The target is a DUF2007 domain-containing protein from Gammaproteobacteria, and the sequence used may be one domain of it. The binding site is largely helical, formed by one stretch from residue 11 to 23 and another from 62 to 70. The binder is a nanobody, numbered sequentially along its chain. All structures and binding effects described here are inferred by computation, not observed.

Target sequence: MKPVYHPQNTIEAHLIRGMLAQQGIECVIQGEYLQGGLGELPMAGTLAVLVSENTFDSAREIIASYEQSLLA

Starting nanobody: QVQLQESGGGLVQPGGSLRLSCAASGSIFIPDLMGWYRQVPGKERELVATITSDGTTYFADSARGRFTISRGNAKNTVYLQMNNLKPEDTAVYYCWSWNSEDDPGPTWGQGTQVTVSS

The predicted pose of the binder on its target:
Amino acid sequence: MKPVYHPQNTIEAHLIRGMLAQQGIECVIQGEYLQGGLGELPMAGTLAVLVSENTFDSAREIIASYEQSLLA
Amino acid sequence: QVQLQESGGGLVQPGGSLRLSCAASGSIFIPDLMGWYRQVPGKERELVATITSDGTTYFADSARGRFTISRGNAKNTVYLQMNNLKPEDTAVYYCWSWNSEDDPGPTWGQGTQVTVSS
């Protein structure tokens, strides 16, 4: 599994997952883990979308198109 | 080429409701993924809500519990129902879509103004 994108928040993470799923690319959203020990201060900016090595290049093409639309 | 047309913006009092509409046209394919961003002057665009063709929805924390998003399958239209509106919801709301087939990539609407003032 390799990180393909680092979303700013969970809604963007699920947006990316939706775009990848339309092309049959499964992914894992990593990084919502720090709530228990730091309960008063959520840890934004630690999210990552991970895909298999086999699908990384296809996922990057989709992500690049998305990033261009945002002027990233 | 897909085109998006927003409607339903306007002026509303705090606690009020508005329903935004976004109609997709210009393609024989219904966009698989649609949603709404908003932008307050001087700030970055903020993702508000998304919906897939199968009806799965996601919301920003600021919209959770107050907004709903729905899709009119036969009309290529997405609706954002905004309830219990607050002055902080004042922004230009942009419809957004992602197309995977006919014209792959993102499409943006022109935006509709929502103003919540006491």

At the outset, the nanobody's Leu47 and Tyr58 lie around target Ile11, and its Leu33, Trp96 and Trp98 cover target Leu15 and Met19. Its Tyr37, Pro106 and Trp108 meet the later stretch.

The first round examines leucine 33 to isoleucine, tyrosine 58 to serine and serine 100 to valine. Predicted binding is diminished, and the starting design remains the current lead. The variant cannot be placed reliably on the target, so its contacts are unknown, and no one mutation can be blamed.

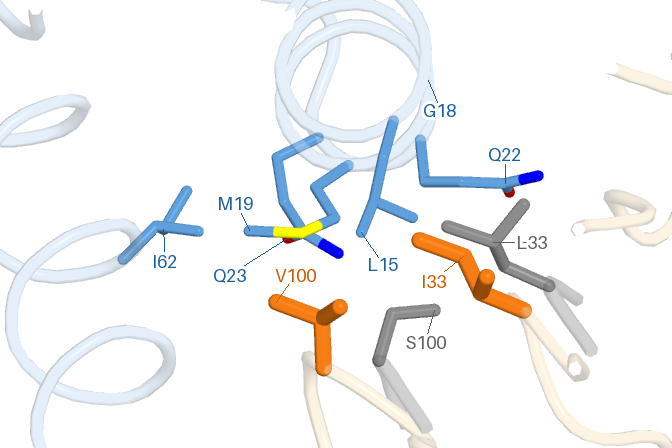
Leucine 33 to isoleucine and serine 100 to valine near target Met19, Gln22 and Gln23, with old side chains gray, new ones orange and target residues blue. Here and below, any dashes link polar atoms that lie close in one sampled model; a bond that most other predictions lack is treated as absent in the text.

Changing tyrosine 58 to leucine seems to hurt predicted binding greatly. In CDR2, the tyrosine rests against target Ile11 and His14, whereas the variant finds no dependable pose. Leucine is hydrophobic too, but probably cannot replace the ring's reach and flat face.

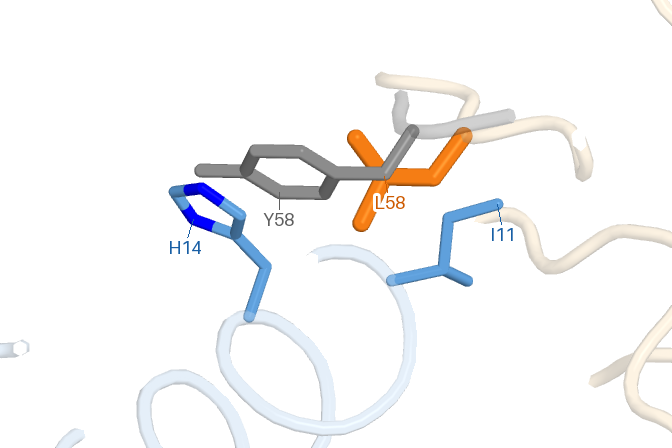
Tyrosine 58 to leucine beside target Ile11 and His14.

Following leucine 33 to isoleucine alone, predicted binding is enhanced, and this variant becomes the current lead. The CDR1 side chain keeps target Gly18 and Met19 and trades polar Gln22 for Leu15. Branching nearer the backbone may suit this hydrophobic patch. Nearby, the binder's Trp98 shifts from target Ile62 and Tyr66 to Gln22, and its Trp108 gains a hydrogen bond to the backbone of target Ser69.

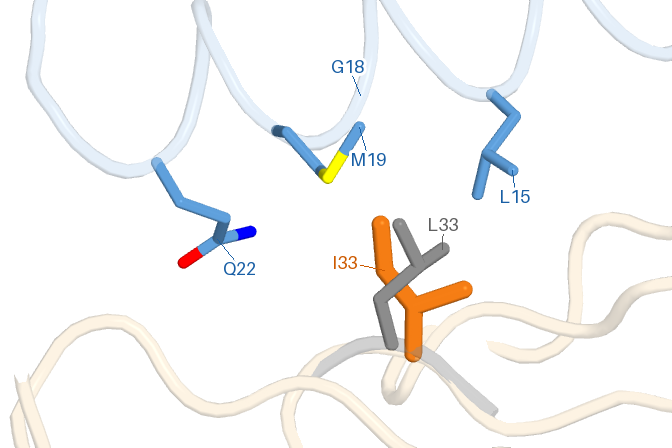
Leucine 33 to isoleucine among target Leu15, Gly18, Met19 and Gln22.

Here aspartate 32 to phenylalanine, threonine 50 to serine and serine 100 to threonine are examined. Predicted binding falls sharply. In the current lead, these residues respectively touch target Gln22, graze Ile11 and Leu15, and form a backbone hydrogen bond to Gln23. The variant's placement is too uncertain to show what is disrupted.

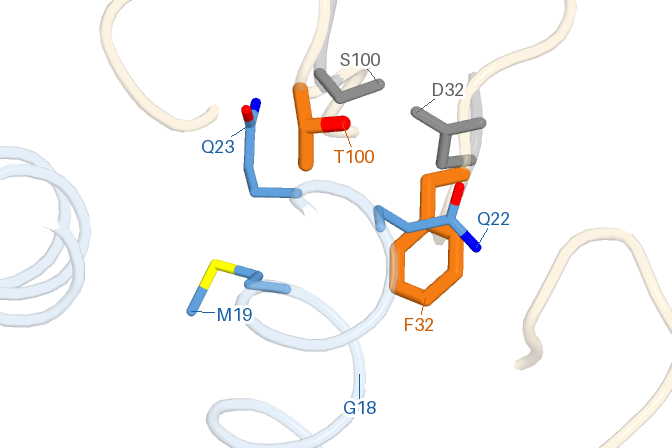
Aspartate 32 to phenylalanine and serine 100 to threonine, overlaid on the earlier pose near target Gln22 and Gln23.

Combining isoleucine 33 to tyrosine, tryptophan 96 to valine and serine 100 to tyrosine seems to hurt predicted binding severely. No credible pose emerges. The binder's Ile33 and Trp96 both cover target Leu15, so enlarging one and shrinking the other may spoil that fit, though position 100 could also contribute.

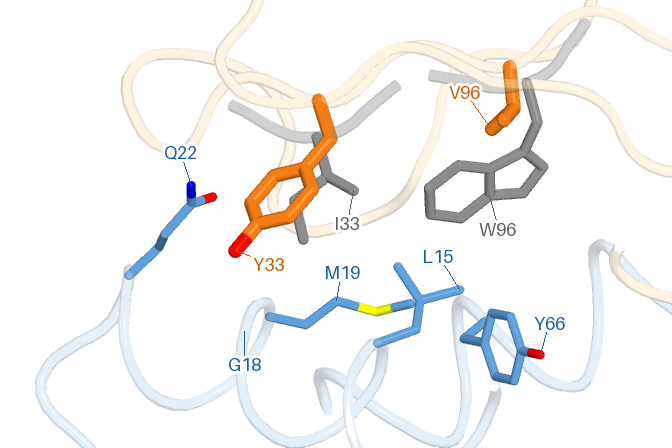
Isoleucine 33 to tyrosine and tryptophan 96 to valine around target Leu15, Met19 and Tyr66.

Following tryptophan 96 to phenylalanine, predicted binding is essentially unaltered, and the current lead stands. The smaller CDR3 ring gives up target Tyr66 but still covers Leu15, which suggests that Leu15 is the more important partner.

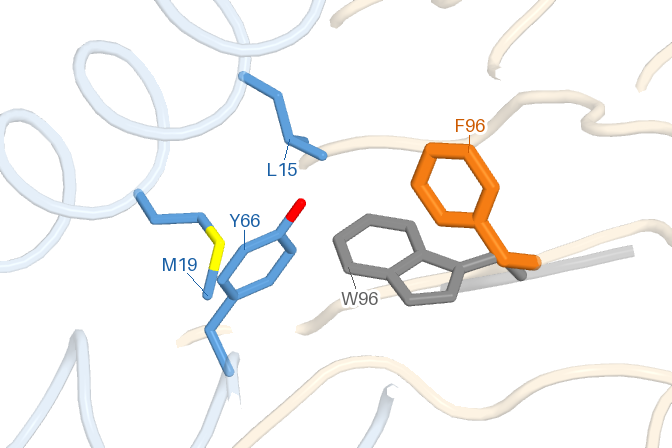
Tryptophan 96 to phenylalanine beside target Leu15, Met19 and Tyr66.

The next round examines aspartate 32 to isoleucine. Modelled binding is diminished. Both side chains lie against target Gln22, so the contacts do not explain the loss, though a polar residue may be the better neighbour for an amide.

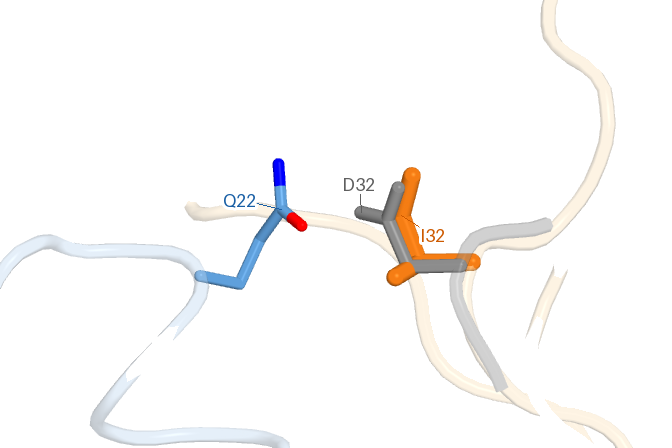
Aspartate 32 to isoleucine beside target Gln22.

Together, tyrosine 58 to proline, serine 100 to asparagine and proline 106 to alanine seem to weaken predicted binding. The binder's Pro58 loses target Ile11 and His14, its Asn100 touches Gln23 without the former hydrogen bond, and its Ala106 leaves Tyr66 and only brushes Ser69. Losing the ring at 58 is a plausible cause, but this round does not isolate it.

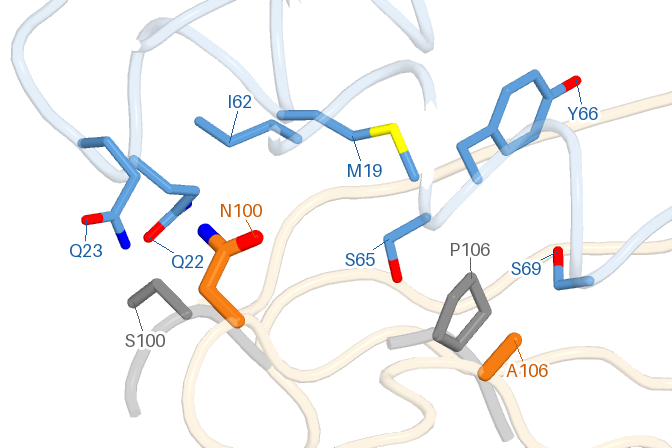
Serine 100 to asparagine and proline 106 to alanine near target Gln23, Tyr66 and Ser69.

Following proline 106 to leucine, predicted binding is reduced. Leucine meets target Tyr66 and Ser69 just as proline does, but the binder's Tyr58 loses target Ile11 and its Trp96 loses Tyr66. The cost may come from these small shifts elsewhere.

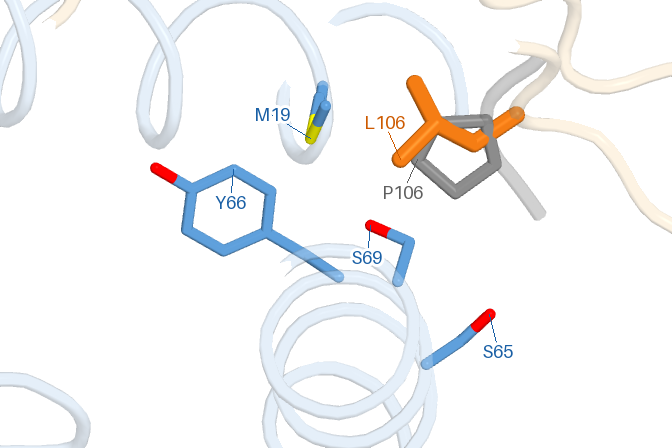
Proline 106 to leucine beside target Tyr66 and Ser69.

Here threonine 50 to arginine, tryptophan 96 to phenylalanine and proline 104 to leucine are examined. Predicted binding drops steeply, and the pose is unresolved. Since Phe96 is tolerated alone, suspicion falls on the other mutations. Arginine would put a long, charged side chain where threonine just reaches hydrophobic Ile11 and Leu15 of the target.

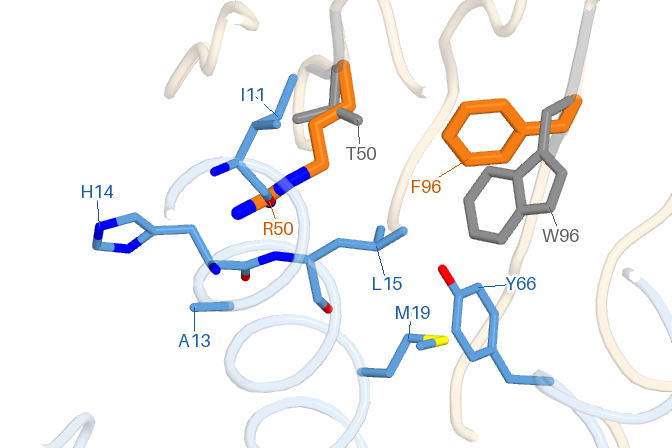
Threonine 50 to arginine and tryptophan 96 to phenylalanine, overlaid on the earlier pose near target Ile11, Leu15 and Tyr66.

The aspartate 103 to serine change seems to do little to predicted binding and is not retained. Neither residue makes lasting contact with the target from this point in CDR3.

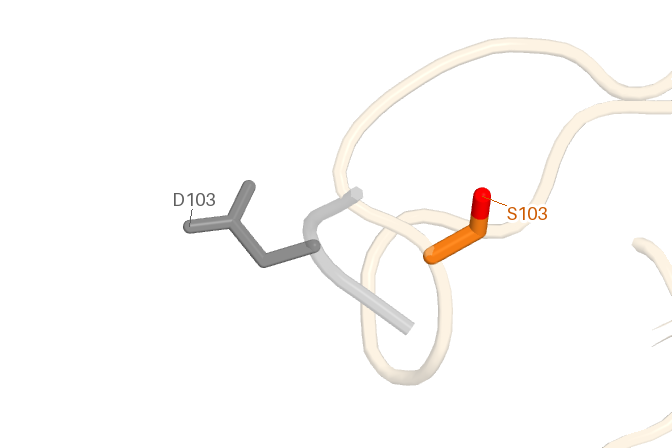
Aspartate 103 to serine, with no target residue near enough to draw.

Following serine 100 to alanine, expected binding is about the same, and serine stays. Simple contact with target Gln23 replaces the backbone hydrogen bond, so neither that bond nor the hydroxyl appears essential.

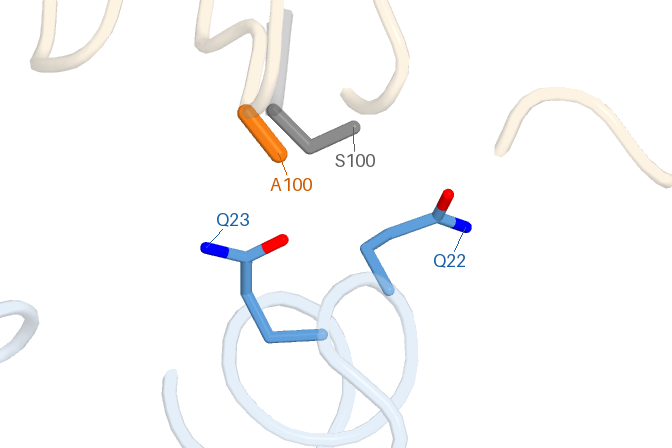
Serine 100 to alanine beside target Gln22 and Gln23.

This round examines phenylalanine 59 to valine. Computed binding is diminished. Either residue only grazes target Ile11, while the binder's Pro106 loses target Tyr66 and its Trp98 gains Ile62. The ring may act indirectly, by supporting the nanobody's own structure.

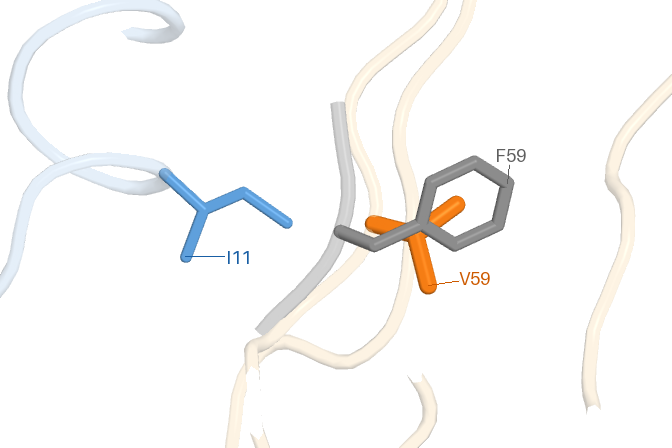
Phenylalanine 59 to valine near target Ile11.

The combination of glycine 55 to aspartate, aspartate 103 to serine and proline 106 to leucine seems to help predicted binding, and it becomes the current lead. Positions 55 and 103 stay clear of the target. The binder's Leu106 rests on target Tyr66 and forms a backbone hydrogen bond to Ser69, while its Thr50 settles against target Ile11. Alone, Leu106 is unfavorable, Ser103 is neutral and Asp55 is untested, so the gain belongs to the set.

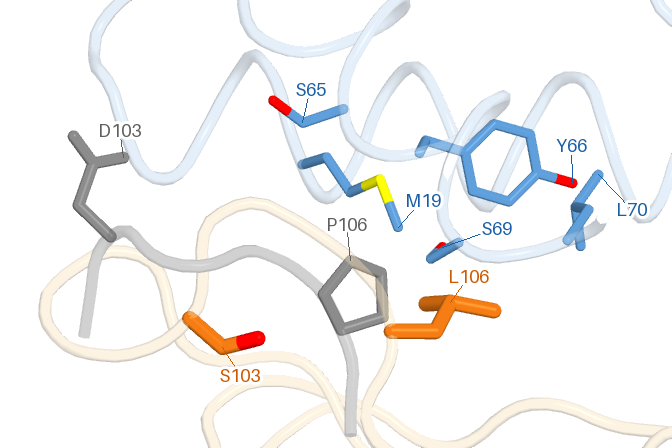
Proline 106 to leucine and aspartate 103 to serine, with target Tyr66, Ser69 and Leu70.

Following tryptophan 98 to threonine, predicted binding is greatly reduced. The large CDR3 ring covers target Met19 and Gln22, which threonine scarcely reaches, and the binder's Ile33 also loses Met19. New hydrogen bonds to target His14, Gln22 and Leu70 apparently cannot make up for uncovering the methionine.

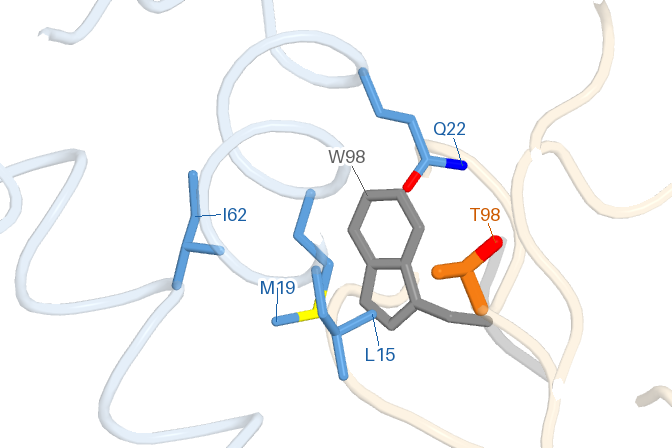
Tryptophan 98 to threonine near target Leu15, Met19 and Gln22.

Here threonine 50 to isoleucine is examined. Modelled binding is diminished. Isoleucine adds target Leu15 to the existing Ile11 contact, but the binder's Leu106 loses its hydrogen bond to target Ser69. The extra bulk may nudge the nanobody out of its better alignment.

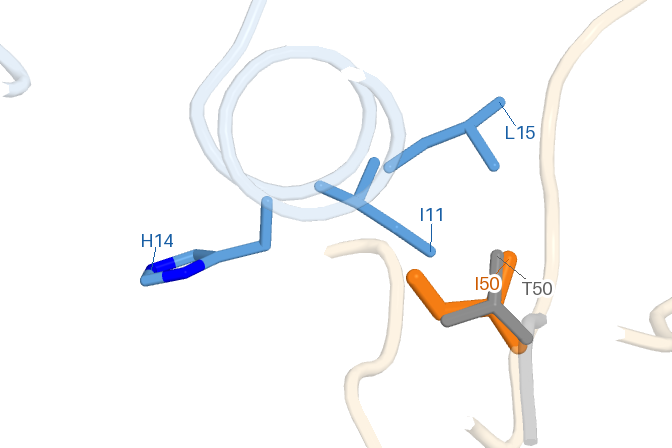
Threonine 50 to isoleucine beside target Ile11, His14 and Leu15.

The proline 104 to arginine change seems to help predicted binding, and it joins the current lead. Proline skims target Ile62, Ser65 and Tyr66, and arginine skims Ser65 and Ser69, so contacts offer little explanation. A freer CDR3 backbone or the added positive charge could be responsible.

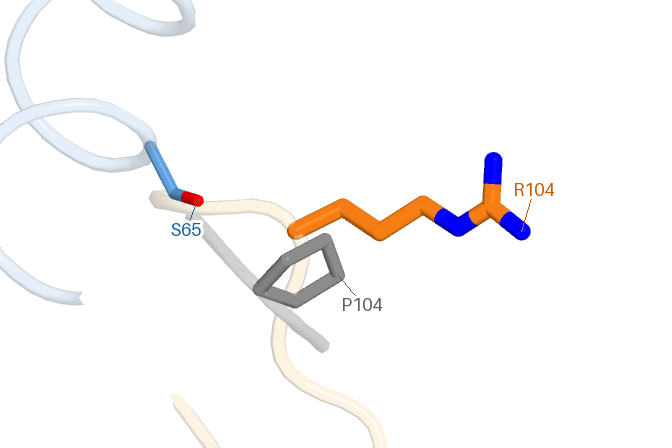
Proline 104 to arginine near target Ser65.

Following leucine 106 to isoleucine, predicted binding is reduced. Isoleucine keeps target Tyr66 and the hydrogen bond to Ser69, and even adds Met19. The contacts leave the loss unexplained, although branching close to the backbone may strain the loop.

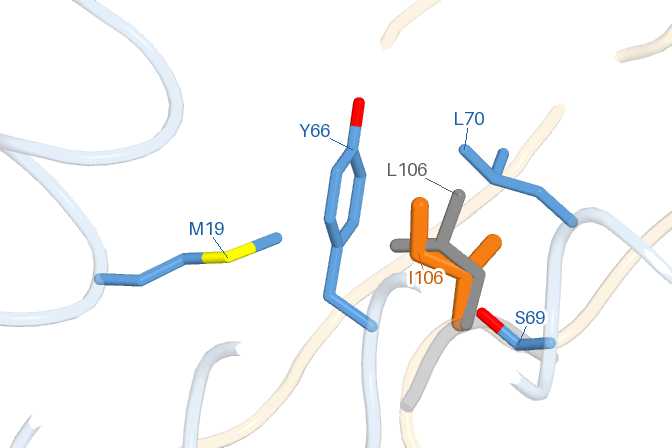
Leucine 106 to isoleucine among target Met19, Tyr66, Ser69 and Leu70.

Here isoleucine 33 to phenylalanine, serine 100 to glycine and leucine 106 to isoleucine are examined. Predicted binding is strongly diminished. The mutated residues keep most of their partners, but the binder's Gly100 retains only its hydrogen bond to target Gln23, and its Thr50 loses target Ile11. Ile106 is already unfavorable alone, and crowding at 33 or flexibility at 100 may add to the cost.

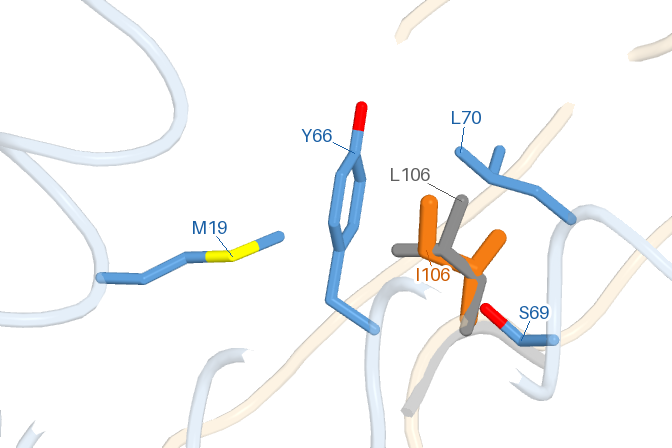
Leucine 106 to isoleucine in this variant, beside target Met19, Tyr66 and Ser69.

The best design carries leucine 33 to isoleucine, glycine 55 to aspartate, aspartate 103 to serine, proline 104 to arginine and proline 106 to leucine. It is predicted to bind far better than the starting nanobody, with moderate confidence in the modelled interface.

Final nanobody: QVQLQESGGGLVQPGGSLRLSCAASGSIFIPDIMGWYRQVPGKERELVATITSDDTTYFADSARGRFTISRGNAKNTVYLQMNNLKPEDTAVYYCWSWNSEDSRGLTWGQGTQVTVSS

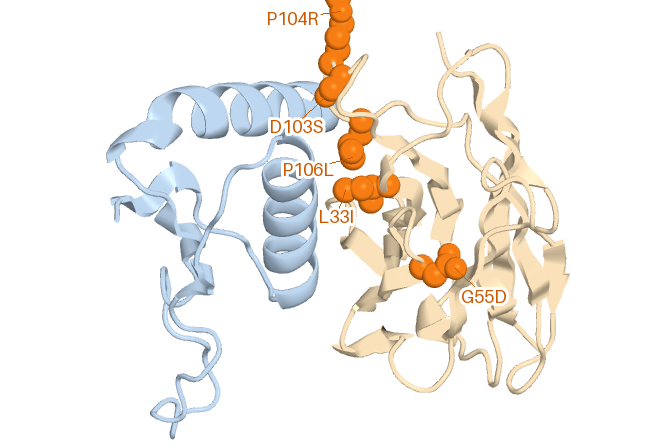
The final complex, with the target pale blue, the binder pale orange and side chains that differ from the start as orange spheres.

The predictions favor a binder that closely covers the target's hydrophobic Ile11, Leu15 and Met19. On the nanobody, that means tyrosine at 58 against target Ile11 and His14, isoleucine at 33 and an aromatic ring at 96 over Leu15, and tryptophan at 98 over Met19. Near the target's Gln22 and Gln23, aspartate suits position 32, and serine or alanine suits 100. Framework Leu47, Tyr37 and Trp108 also carry the modelled interface, though they are never varied. Leucine at 106 serves against target Tyr66 and Ser69, but gains only in company with Asp55 and Ser103, and arginine is preferred to proline at 104.

The same predictions argue against replacing the rings at 58, 59 and 98 with smaller side chains, and against isoleucine at 32, 50 or 106. Added contacts alone are a poor guide on this surface, where the shape of a side chain appears to matter as much as how many neighbours it touches.